# Substitutions in an antibody Fv against an antitoxin Xre/MbcA/ParS-like toxin-binding domain-containing protein

The target, from Actinomycetes, with its residues written without a prefix: MKPTARAKLETYTDPANHYSFRTYDRQSEVDAPLTAADVLSANLLSLKLGWRDAIPMFADGDGPEQRLRVALDAALEELRDAKAFESYESVEALEQAVVSLSAANAATEGVNNWTPVTVSKVLHRRRPQIVPLNDSIVRKFYDVTMEQSATLRASLWHDVRDNEDWLGPLASTTTTSDGRQLSLLRLADILIWMDGMSRN

The starting Fv, numbered sequentially along its heavy (H:) and light (L:) chains: VH: EVQLVESGGGLVQPGGSLRLSCAASGFTFLYYIDVWVRQAPGKGLEWVAFIFFGGRAKYYADTMKGRFTISRDNSKNTLYLQMNSLRAEDTAVYYCTRLDVDTWIIYVWGQGTLVTVSS VL: DIQMTQSPSSLSASVGDRVTITCSASSSIYYLYWYQQKPGKSPKPWIYRTNNLESGVPSRFSGSGSGTDFTLTISSLQPEDFATYYCQHDNVFVFTFGQGTKVEIK

Backbone model:
Amino acid sequence: MKPTARAKLETYTDPANHYSFRTYDRQSEVDAPLTAADVLSANLLSLKLGWRDAIPMFADGDGPEQRLRVALDAALEELRDAKAFESYESVEALEQAVVSLSAANAATEGVNNWTPVTVSKVLHRRRPQIVPLNDSIVRKFYDVTMEQSATLRASLWHDVRDNEDWLGPLASTTTTSDGRQLSLLRLADILIWMDGMSRN
Amino acid sequence: EVQLVESGGGLVQPGGSLRLSCAASGFTFLYYIDVWVRQAPGKGLEWVAFIFFGGRAKYYADTMKGRFTISRDNSKNTLYLQMNSLRAEDTAVYYCTRLDVDTWIIYVWGQGTLVTVSS
Amino acid sequence: DIQMTQSPSSLSASVGDRVTITCSASSSIYYLYWYQQKPGKSPKPWIYRTNNLESGVPSRFSGSGSGTDFTLTISSLQPEDFATYYCQHDNVFVFTFGQGTKVEIK
């Protein structure tokens, strides 16, 4: 993966190739609660959420959709000052830091079209330094299921730390459309995803 | 088993302040929410505030607006309620409680600490 | 905010009786919760999300209802069921409790 990593990153980030990088990898409001627009922006990573999947979450009430919205907003707040994913000293320290993400995943029970994949794609855009994308191509790379979110995080944590010496410099060559440095977690996700797409 | 023990209650004059503490014991790795619940004499239970495990996501009852602050110190495994501008209607037993986020039921209750606001 | 009204405030019944406690909400709600509290002890979680028994709750207990009207039923009252029962609702941001129903054994 390392020898082709720069080419993969350049391909993904080039606007001429029509990937979602210029639109998805930007933060609108770091500190604000989620909006329906935040939810629908996850479609830029190949989800098919409609207005029926987003709007009910923001209605008044005590049903499963409103409880999921609260869990998502709480996860955003709990993760506001989280360290970079790779900077946690152990898998156990990482798991403690992201415990609110596990609660958000559990809150998807009984909410149509919401899964740990959906949660990850909605929250990652707002917290790219700490929330891994639970994408099917990335899961296939690590041979894990959607429900094995902790195993996916552990696998990514080991790989990002073991490869930080070249991921760090590579990430520094790329700026998001809103001027932020690419996180090592997002870089790793792009590289794994591009590799998996090339094999199809 | 998780146990919650409240302290810091007592008699205070209107306009005064108190800080309630809740020491948690019985270690758990479960994700949870802690809730302060109060009960005035002869009245029902009333929530005051809740806070998620990480100590950042916080919510307050409207009637406590701007007067009460919930916090936690995870290094001490301790939950706090700072109560300012106290009024006679704040007289109650204050319970420290823990809520299961999967079911949203309050599954652990402390024994409570009495706060009396009178001159 | 939603108000929860329990009925009756207290009742006396014999062992083996069927007991029904009602909880009425001031407007329609999705989920209702029940707690049991015996004298001198902390409340215990009893029924969650209207009709799901907590672990260890005897099968003689059941919860039902929708909209504004909810019930807790004990199909055959036992001596250990002497307690005060509270209903509770939350809309995720506001928790509201009923005033309680005291169940006494004749």
């Amino acid at each position: 993966m390392k020898p082709t990593a720069r080419a993969k990153l350049e391909t993904y980030t080039d606007p001429a190739n029509h990937y979602s990088f210029r639109t998805y990898d930007r933060q609108s409001e770091v500190d604000a609660p989620l909006t329906a627009a935040d939810v629908l922006s996850a479609n830029l990573l190949s989800l098919k959420l409609g207005w029926r999947d987003a709007i009910p979450m923001f209605a008044d009430g005590d049903g499963p959709e409103q409880r999921l919205r609260v869990a998502l907003d709480a996860a955003l707040e709990e993760l506001r000052d989280a360290k970079a994913f790779e900077s946690y000293e152990s898998v156990e320290a990482l798991e403690q830091a992201v415990v609110s993400l596990s609660a958000a995943n559990a809150a998807t029970e009984g909410v149509n079209n919401w899964t740990p994949v959906t949660v990850s794609k909605v929250l990652h855009r707002r917290r790219p330094q700490i929330v891994p994308l639970n994408d099917s191509i990335v899961r296939k790379f690590y041979d894990v299921t959607m429900e094995q979110s902790a195993t996916l995080r552990a696998s990514l944590w080991h790989d990002v730390r073991d490869n930080e010496d070249w991921l760090g410099p590579l990430a520094s060559t790329t700026t998001t459309s809103d001027g932020r440095q690419l996180s090592l977690l997002r870089l790793a996700d792009i590289l794994i995803w591009m590799d998996g797409m090339s094999r199809n | 088993e998780v146990q919650l023990v409240e302290s810091g209650g007592g008699l205070v004059q209107p306009g005064g302040s108190l800080r309630l503490s809740c020491a948690a014991s019985g270690f758990t790795f479960l994700y949870y929410i802690d809730v302060w619940v109060r009960q005035a004499p002869g009245k029902g239970l009333e929530w005051v505030a809740f806070i998620f495990f990480g100590g950042r996501a916080k919510y307050y009852a409207d009637t406590m607006k701007g007067r009460f602050t919930i916090s936690r110190d995870n290094s001490k495994n301790t939950l706090y309620l700072q109560m300012n501008s106290l009024r006679a209607e704040d007289t109650a037993v204050y319970y420290c409680t823990r809520l299961d986020v999967d079911t949203w039921i309050i599954y652990v209750w402390g024994q409570g600490t009495l706060v009396t606001v009178s001159s | 905010d939603i108000q929860m009204t329990q009925s009756p405030s207290s009742l006396s019944a014999s062992v083996g009786d069927r007991v029904t406690i009602t909880c009425s909400a001031s407007s329609s709600i999705y989920y209702l919760y029940w707690y049991q509290q015996k004298p001198g002890k902390s409340p215990k979680p009893w029924i969650y999300r209207t009709n799901n028994l907590e672990s260890g709750v005897p099968s003689r207990f059941s919860g039902s209802g929708s909209g504004t009207d909810f019930t807790l039923t004990i199909s055959s009252l036992q001596p250990e069921d002497f307690a005060t029962y509270y209903c509770q609702h939350d809309n995720v941001f506001v928790f509201t409790f009923g005033q309680g129903t005291k169940v006494e054994i004749k």

However plausible they look, all structures and binding effects here are computed, not measured.

## Variant 1: H:Phe52 to Thr, H:Arg56 to Lys, L:Phe93 to Gln

These substitutions together make a poorer predicted binder than the starting design, which remains the running best. In CDR-H2, H:Phe52 originally rests against Ala74 and Glu78, and H:Arg56 forms a salt bridge with Asp81. In CDR-L3, L:Phe93 covers Val70. Trading aromatic rings for polar groups may cost hydrophobic contact, but the variant has no reliable pose to check this against.

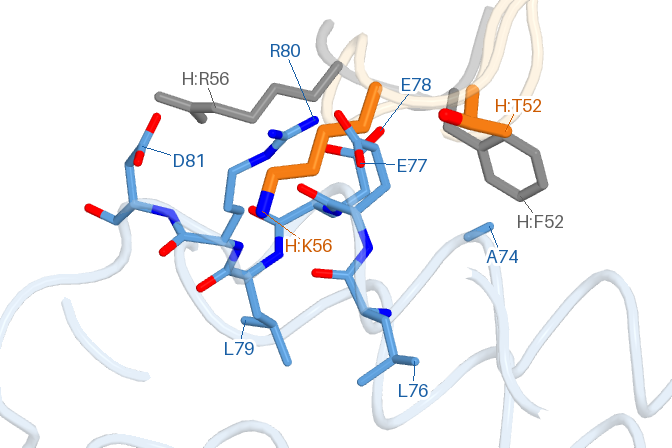
H:Phe52 to Thr and H:Arg56 to Lys, overlaid on the earlier pose, with old side chains gray, new ones orange and target residues, including Ala74, Glu78 and Asp81, blue. Throughout, dashed lines are the polar contacts of just the one model drawn; the text follows the consensus of the predictions, so the two can differ.

## Variant 2: H:Phe29 to Met, H:Gly55 to Leu

With this pair, predicted affinity decreases. H:Phe29 in CDR-H1 only grazes Gln96, as H:Gly55 in CDR-H2 does Glu78, and the variant's placement is uncertain. Such faint contacts do not explain the loss, though replacing a glycine can strain a loop.

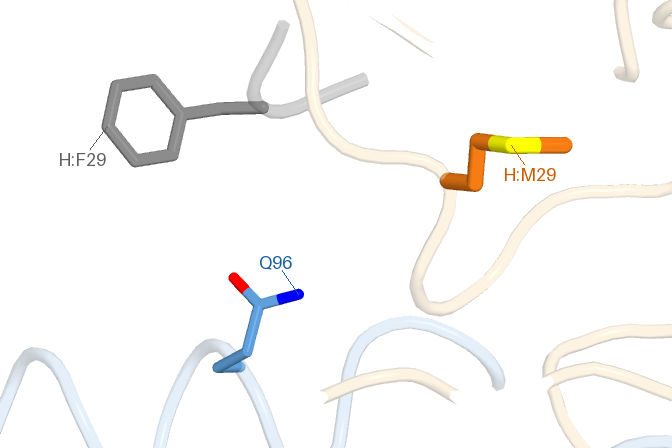
H:Phe29 to Met near Gln96, overlaid on the earlier pose.

## Variant 3: H:Gly54 to Lys, L:Val92 to Lys

Introducing both lysines is predicted to weaken binding. Beforehand, H:Gly54 hydrogen-bonds through its backbone to Glu78, and L:Val92 in CDR-L3 lies against Arg67 and Val70. A positive charge beside Arg67 could be repelled, although no dependable structure emerges to show it.

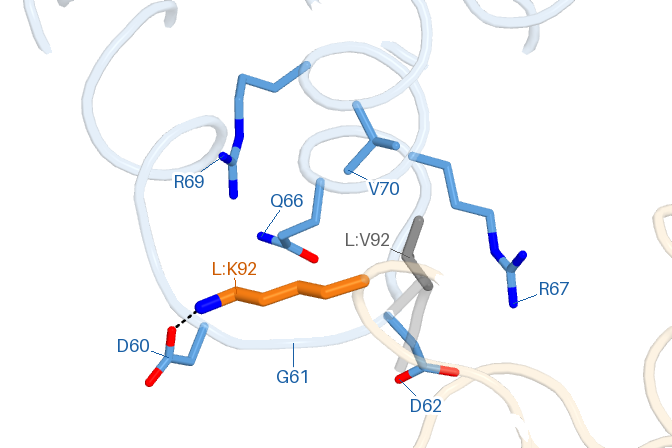
L:Val92 to Lys, with Asp62, Arg67 and Val70.

## Variant 4: H:Phe52 to Leu, L:Phe93 to Trp

The modelled interface deteriorates when these phenylalanines are exchanged. Leucine offers Ala74 and Glu78 a smaller surface, while tryptophan needs more room at Val70. The new contacts are unresolved, but keeping both positions hydrophobic is apparently not enough.

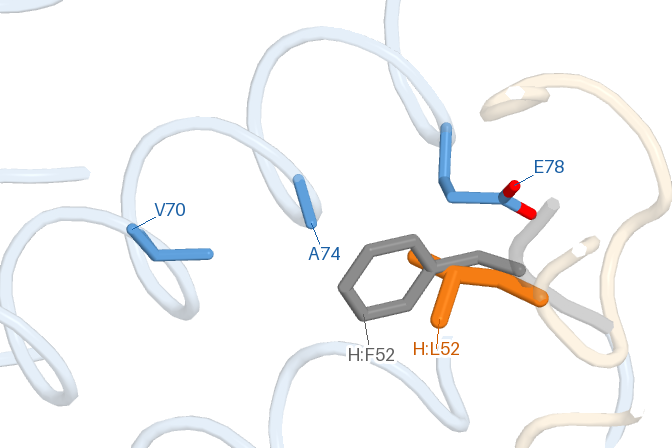
H:Phe52 to Leu, with Val70, Ala74 and Glu78.

## Variant 5: H:Phe52 to Arg, H:Arg56 to His, L:Asn91 to Gly

This combination is a poorer predicted binder. It puts a charge where a ring lay on Ala74 and offers Asp81 a shorter, mostly neutral histidine as its partner. L:Asn91 in CDR-L3 had only brushed Gly61 and Asp62. The CDR-H2 substitutions look the likelier cause, though the variant cannot be placed with confidence.

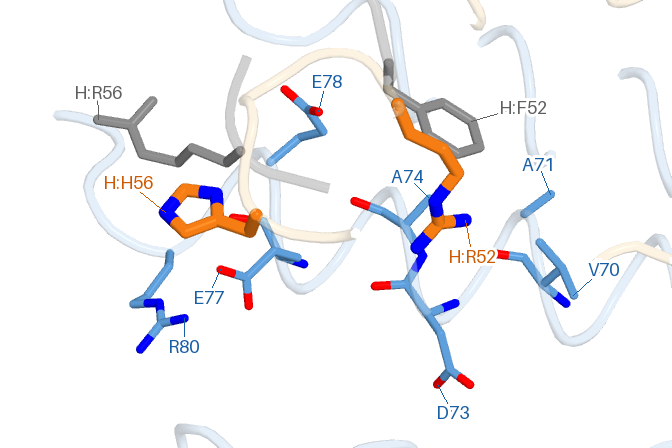
H:Phe52 to Arg and H:Arg56 to His, overlaid on the earlier pose near Ala74, Glu77 and Glu78.

## Variant 6: H:Val101 to Leu, L:Asp90 to Ser

Predicted affinity decreases with these substitutions. H:Val101 in CDR-H3 has no consistent target contact to lose, whereas L:Asp90 in CDR-L3 forms a salt bridge with Arg67. Serine cannot supply that charge, a reasonable explanation that the uncertain pose leaves unconfirmed.

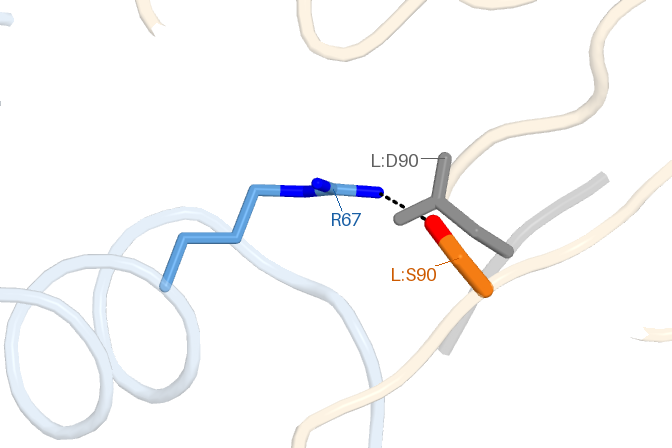
L:Asp90 to Ser beside Arg67.

## Variant 7: H:Trp104 to Glu, L:Asp90 to Trp

The pair is predicted to weaken binding, so the starting design is still the running best. Both original residues engage Arg67, H:Trp104 by packing from CDR-H3 and L:Asp90 by charge. The variant swaps the places of ring and acid and yields no trustworthy pose, which suggests that their geometry matters.

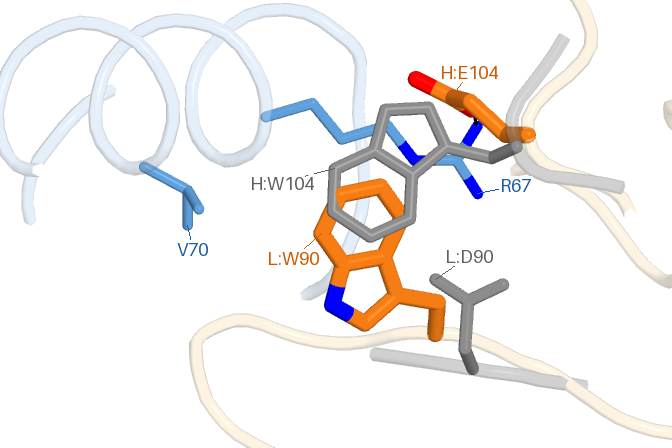
H:Trp104 to Glu and L:Asp90 to Trp, with Arg67 and Val70.

## Variant 8: L:Val92 to Phe

With this single substitution the modelled interface improves greatly, and the variant becomes the running best. Valine lay against Arg67 and Val70, but the binder now shifts and phenylalanine settles on Ala106 and Ala107. Small alanines leave room for a broad ring, which probably buries more nonpolar surface.

The shift also affects CDR-H1. H:Tyr31 leaves Ala103 and picks up Glu95 and Gln96, while H:Tyr32 gains a backbone hydrogen bond to Gln96. Elsewhere, H:Phe53 loses Val99 and L:Tyr30 loses its hydrogen bond to Asp62, so the benefit may extend beyond the ring's own contacts.

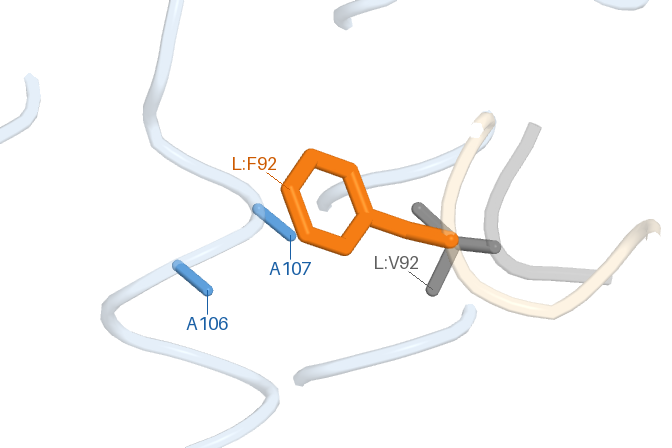
L:Val92 to Phe near Ala106 and Ala107, with the old binder overlaid on the new pose.

## Variant 9: H:Ala57 to Val, H:Tyr107 to Asp

This pair gives a better predicted binder, and both substitutions are carried forward. H:Val57 in CDR-H2 keeps alanine's packing on Ala74 and Glu78 and its backbone hydrogen bond to Glu78, and also reaches Glu77. Position H:107 in CDR-H3 has no lasting target contact in either form.

The pose moves again, bringing H:Leu30 onto Gln96 and Val99 and returning H:Phe53 to Val99, while the recent CDR-H1 contacts with Glu95 and Gln96 disappear. Valine's fuller packing may help, but the two effects cannot be separated.

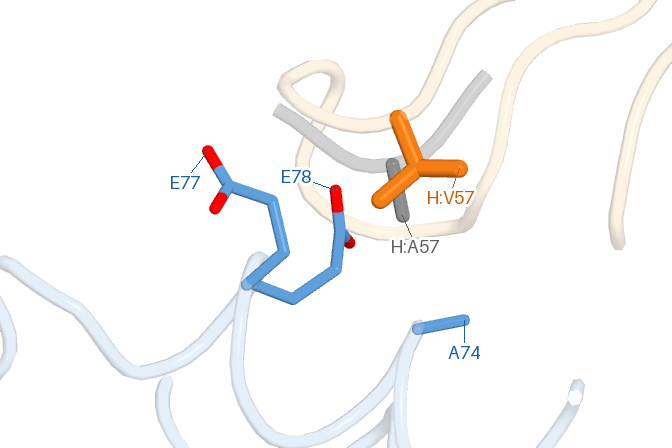
H:Ala57 to Val against Ala74, Glu77 and Glu78.

## Variant 10: H:Phe52 to Trp

On its own, this substitution decreases predicted affinity and is set aside. In the running best, phenylalanine spans Ala74, Glu78, Ser100 and Ala103. Tryptophan keeps Ala74 and Glu78 and hydrogen-bonds to Ser100, but gives up Ala103. L:Tyr31 also loses Arg67, and L:His89 its packing on Asp62. With these neighbours, the larger ring seems to cost more than its hydrogen bond returns.

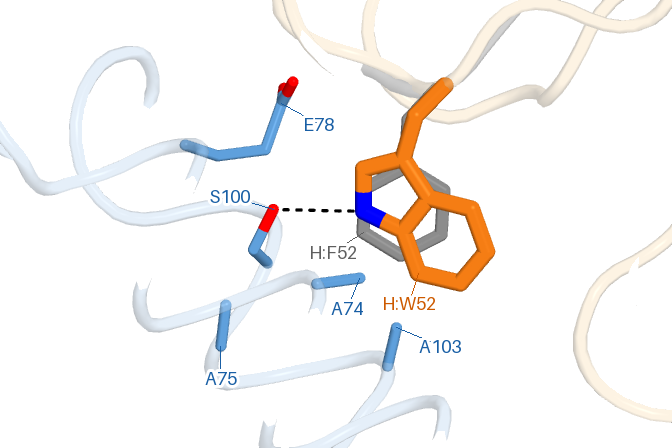
H:Phe52 to Trp among Ala74, Glu78, Ser100 and Ala103.

## Variant 11: H:Gly54 to Tyr, L:Asn91 to Asp, L:Phe92 to Tyr

Together these leave predicted affinity about the same, and the running best stands. H:Tyr54 retains the backbone bond to Glu78, packs on Gln96, Ala97 and Val99, and hydrogen-bonds to the backbone of Gln96. However, H:Phe52 loses Ser100 and Ala103, perhaps cancelling the gain. L:Asp91 stays peripheral. L:Phe92 has by now moved onto Arg67, Val70 and Ala71, and tyrosine makes the same contacts.

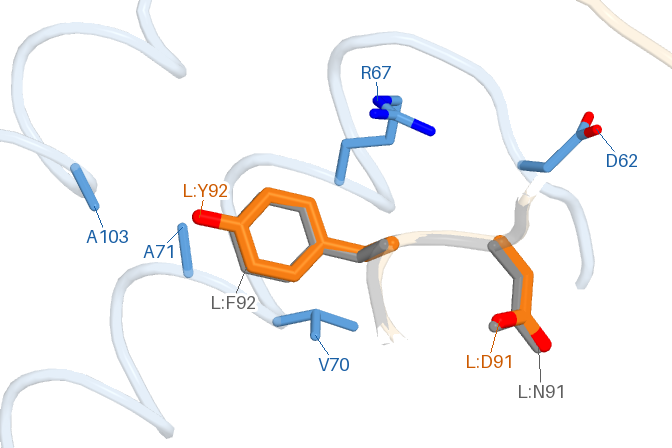
L:Phe92 to Tyr and L:Asn91 to Asp, with Asp62, Arg67, Val70 and Ala71.

## Variant 12: H:Arg56 to Tyr, L:Tyr31 to Val

The modelled interface deteriorates sharply with this pair. H:Tyr56 keeps the packing and backbone bond at Glu78 but forfeits the salt bridge to Asp81, and relief from the like charge of Arg80 does not rescue the variant. In CDR-L1, L:Val31 only skims Asp62, whereas tyrosine lay against Arg67. Either loss could drive the result.

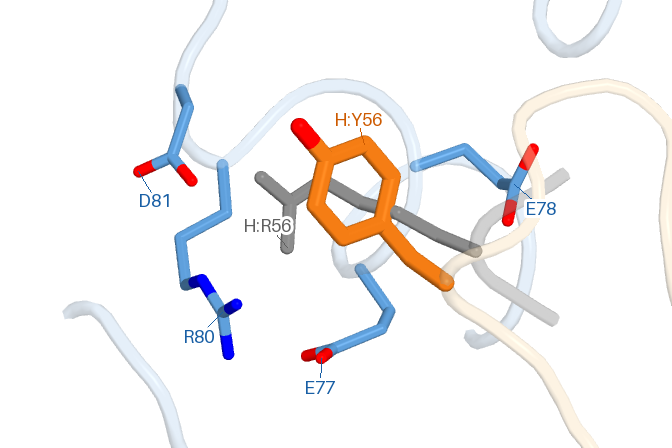
H:Arg56 to Tyr, with Glu77, Glu78, Arg80 and Asp81.

## Variant 13: H:Phe52 to Trp, H:Phe53 to Gln, L:Ile29 to Arg

These three are predicted to strengthen binding, and all enter the running best. H:Trp52 loses phenylalanine's contact with Ser100 but keeps Ala74, Glu78 and Ala103 and adds Ala71. H:Gln53 stays on Val99 and trades packing on Ser100 and Ala103 for a hydrogen bond to Ser102. In CDR-L1, L:Arg29 turns isoleucine's glancing contact with Asp62 into a salt bridge. L:Phe92 leaves Ala71 and gains Asp62 and Gln66, while L:His89 loses a hydrogen bond to Asp62.

Tryptophan alone was unfavorable, so context matters. The slimmer glutamine next door may make room for it, or the other substitutions may outweigh its cost.

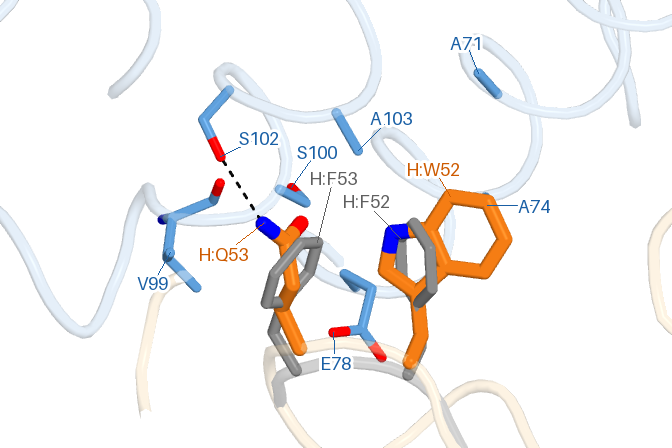
H:Phe52 to Trp and H:Phe53 to Gln, with Ala71, Ala74, Glu78, Val99, Ser102 and Ala103.

## Variant 14: H:Asp102 to Arg, L:Arg29 to Ser, L:Phe93 to Leu

Predicted affinity is essentially unchanged by this set, and it is not kept. H:Arg102 in CDR-H3 stays at the margin near Ala106, now also brushing Glu109, and L:Leu93 covers Val70 as phenylalanine did. L:Ser29 gives up the salt bridge to Asp62, and L:Phe92 loses Asp62 and Gln66. That bridge may therefore be dispensable, unless the other substitutions compensate.

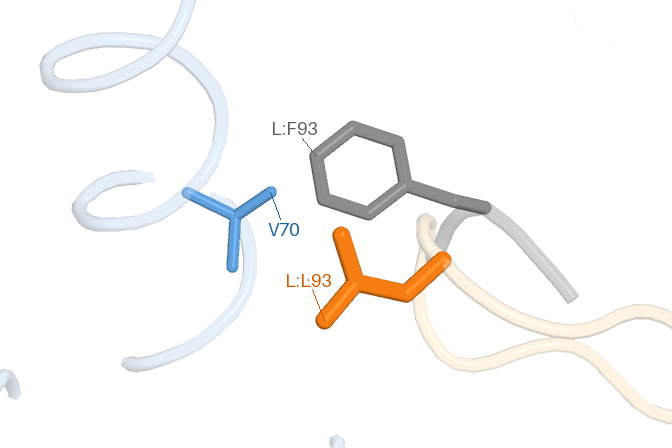
L:Phe93 to Leu beside Val70.

## What the predictions favor for this target

The best design overall is variant 13, a far better predicted binder than the start, with a confidently modelled interface: VH: EVQLVESGGGLVQPGGSLRLSCAASGFTFLYYIDVWVRQAPGKGLEWVAFIWQGGRVKYYADTMKGRFTISRDNSKNTLYLQMNSLRAEDTAVYYCTRLDVDTWIIDVWGQGTLVTVSS VL: DIQMTQSPSSLSASVGDRVTITCSASSSRYYLYWYQQKPGKSPKPWIYRTNNLESGVPSRFSGSGSGTDFTLTISSLQPEDFATYYCQHDNFFVFTFGQGTKVEIK

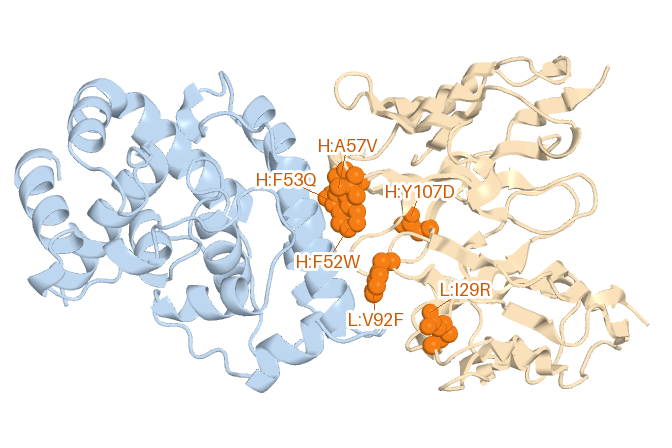
The final complex, with the target pale blue, the binder pale orange and side chains that differ from the start as orange spheres.

The design carries H:Phe52 to Trp, H:Phe53 to Gln, H:Ala57 to Val, H:Tyr107 to Asp, L:Ile29 to Arg and L:Val92 to Phe. Only the last shows a benefit in isolation.

On the light chain, the predictions favor an aromatic ring at L:92 and a hydrophobic residue such as Phe or Leu at L:93, both finally covering Val70. Arg67 is met by an acid at L:90 and a tyrosine at L:31. Asp62 takes a backbone hydrogen bond from L:Tyr30 and a possibly optional salt bridge from L:Arg29.

On the heavy chain, they favor an aromatic at H:52 over Ala74 and Ala103, with Trp favored only alongside H:Gln53 and L:Arg29. The backbone from H:54 to H:57 hydrogen-bonds to Glu78, a compact hydrophobic side chain suits H:57, and arginine at H:56 pairs with Glu77 and Asp81. H:Leu30, H:Tyr31 and H:Gln53 cover Val99.

The predictions argue against non-aromatic residues at H:52, lysine at L:92, and replacing H:Arg56, L:Tyr31 or L:Asp90. Each of these was tried only alongside other substitutions, mostly without a reliable pose, so the cautions are provisional.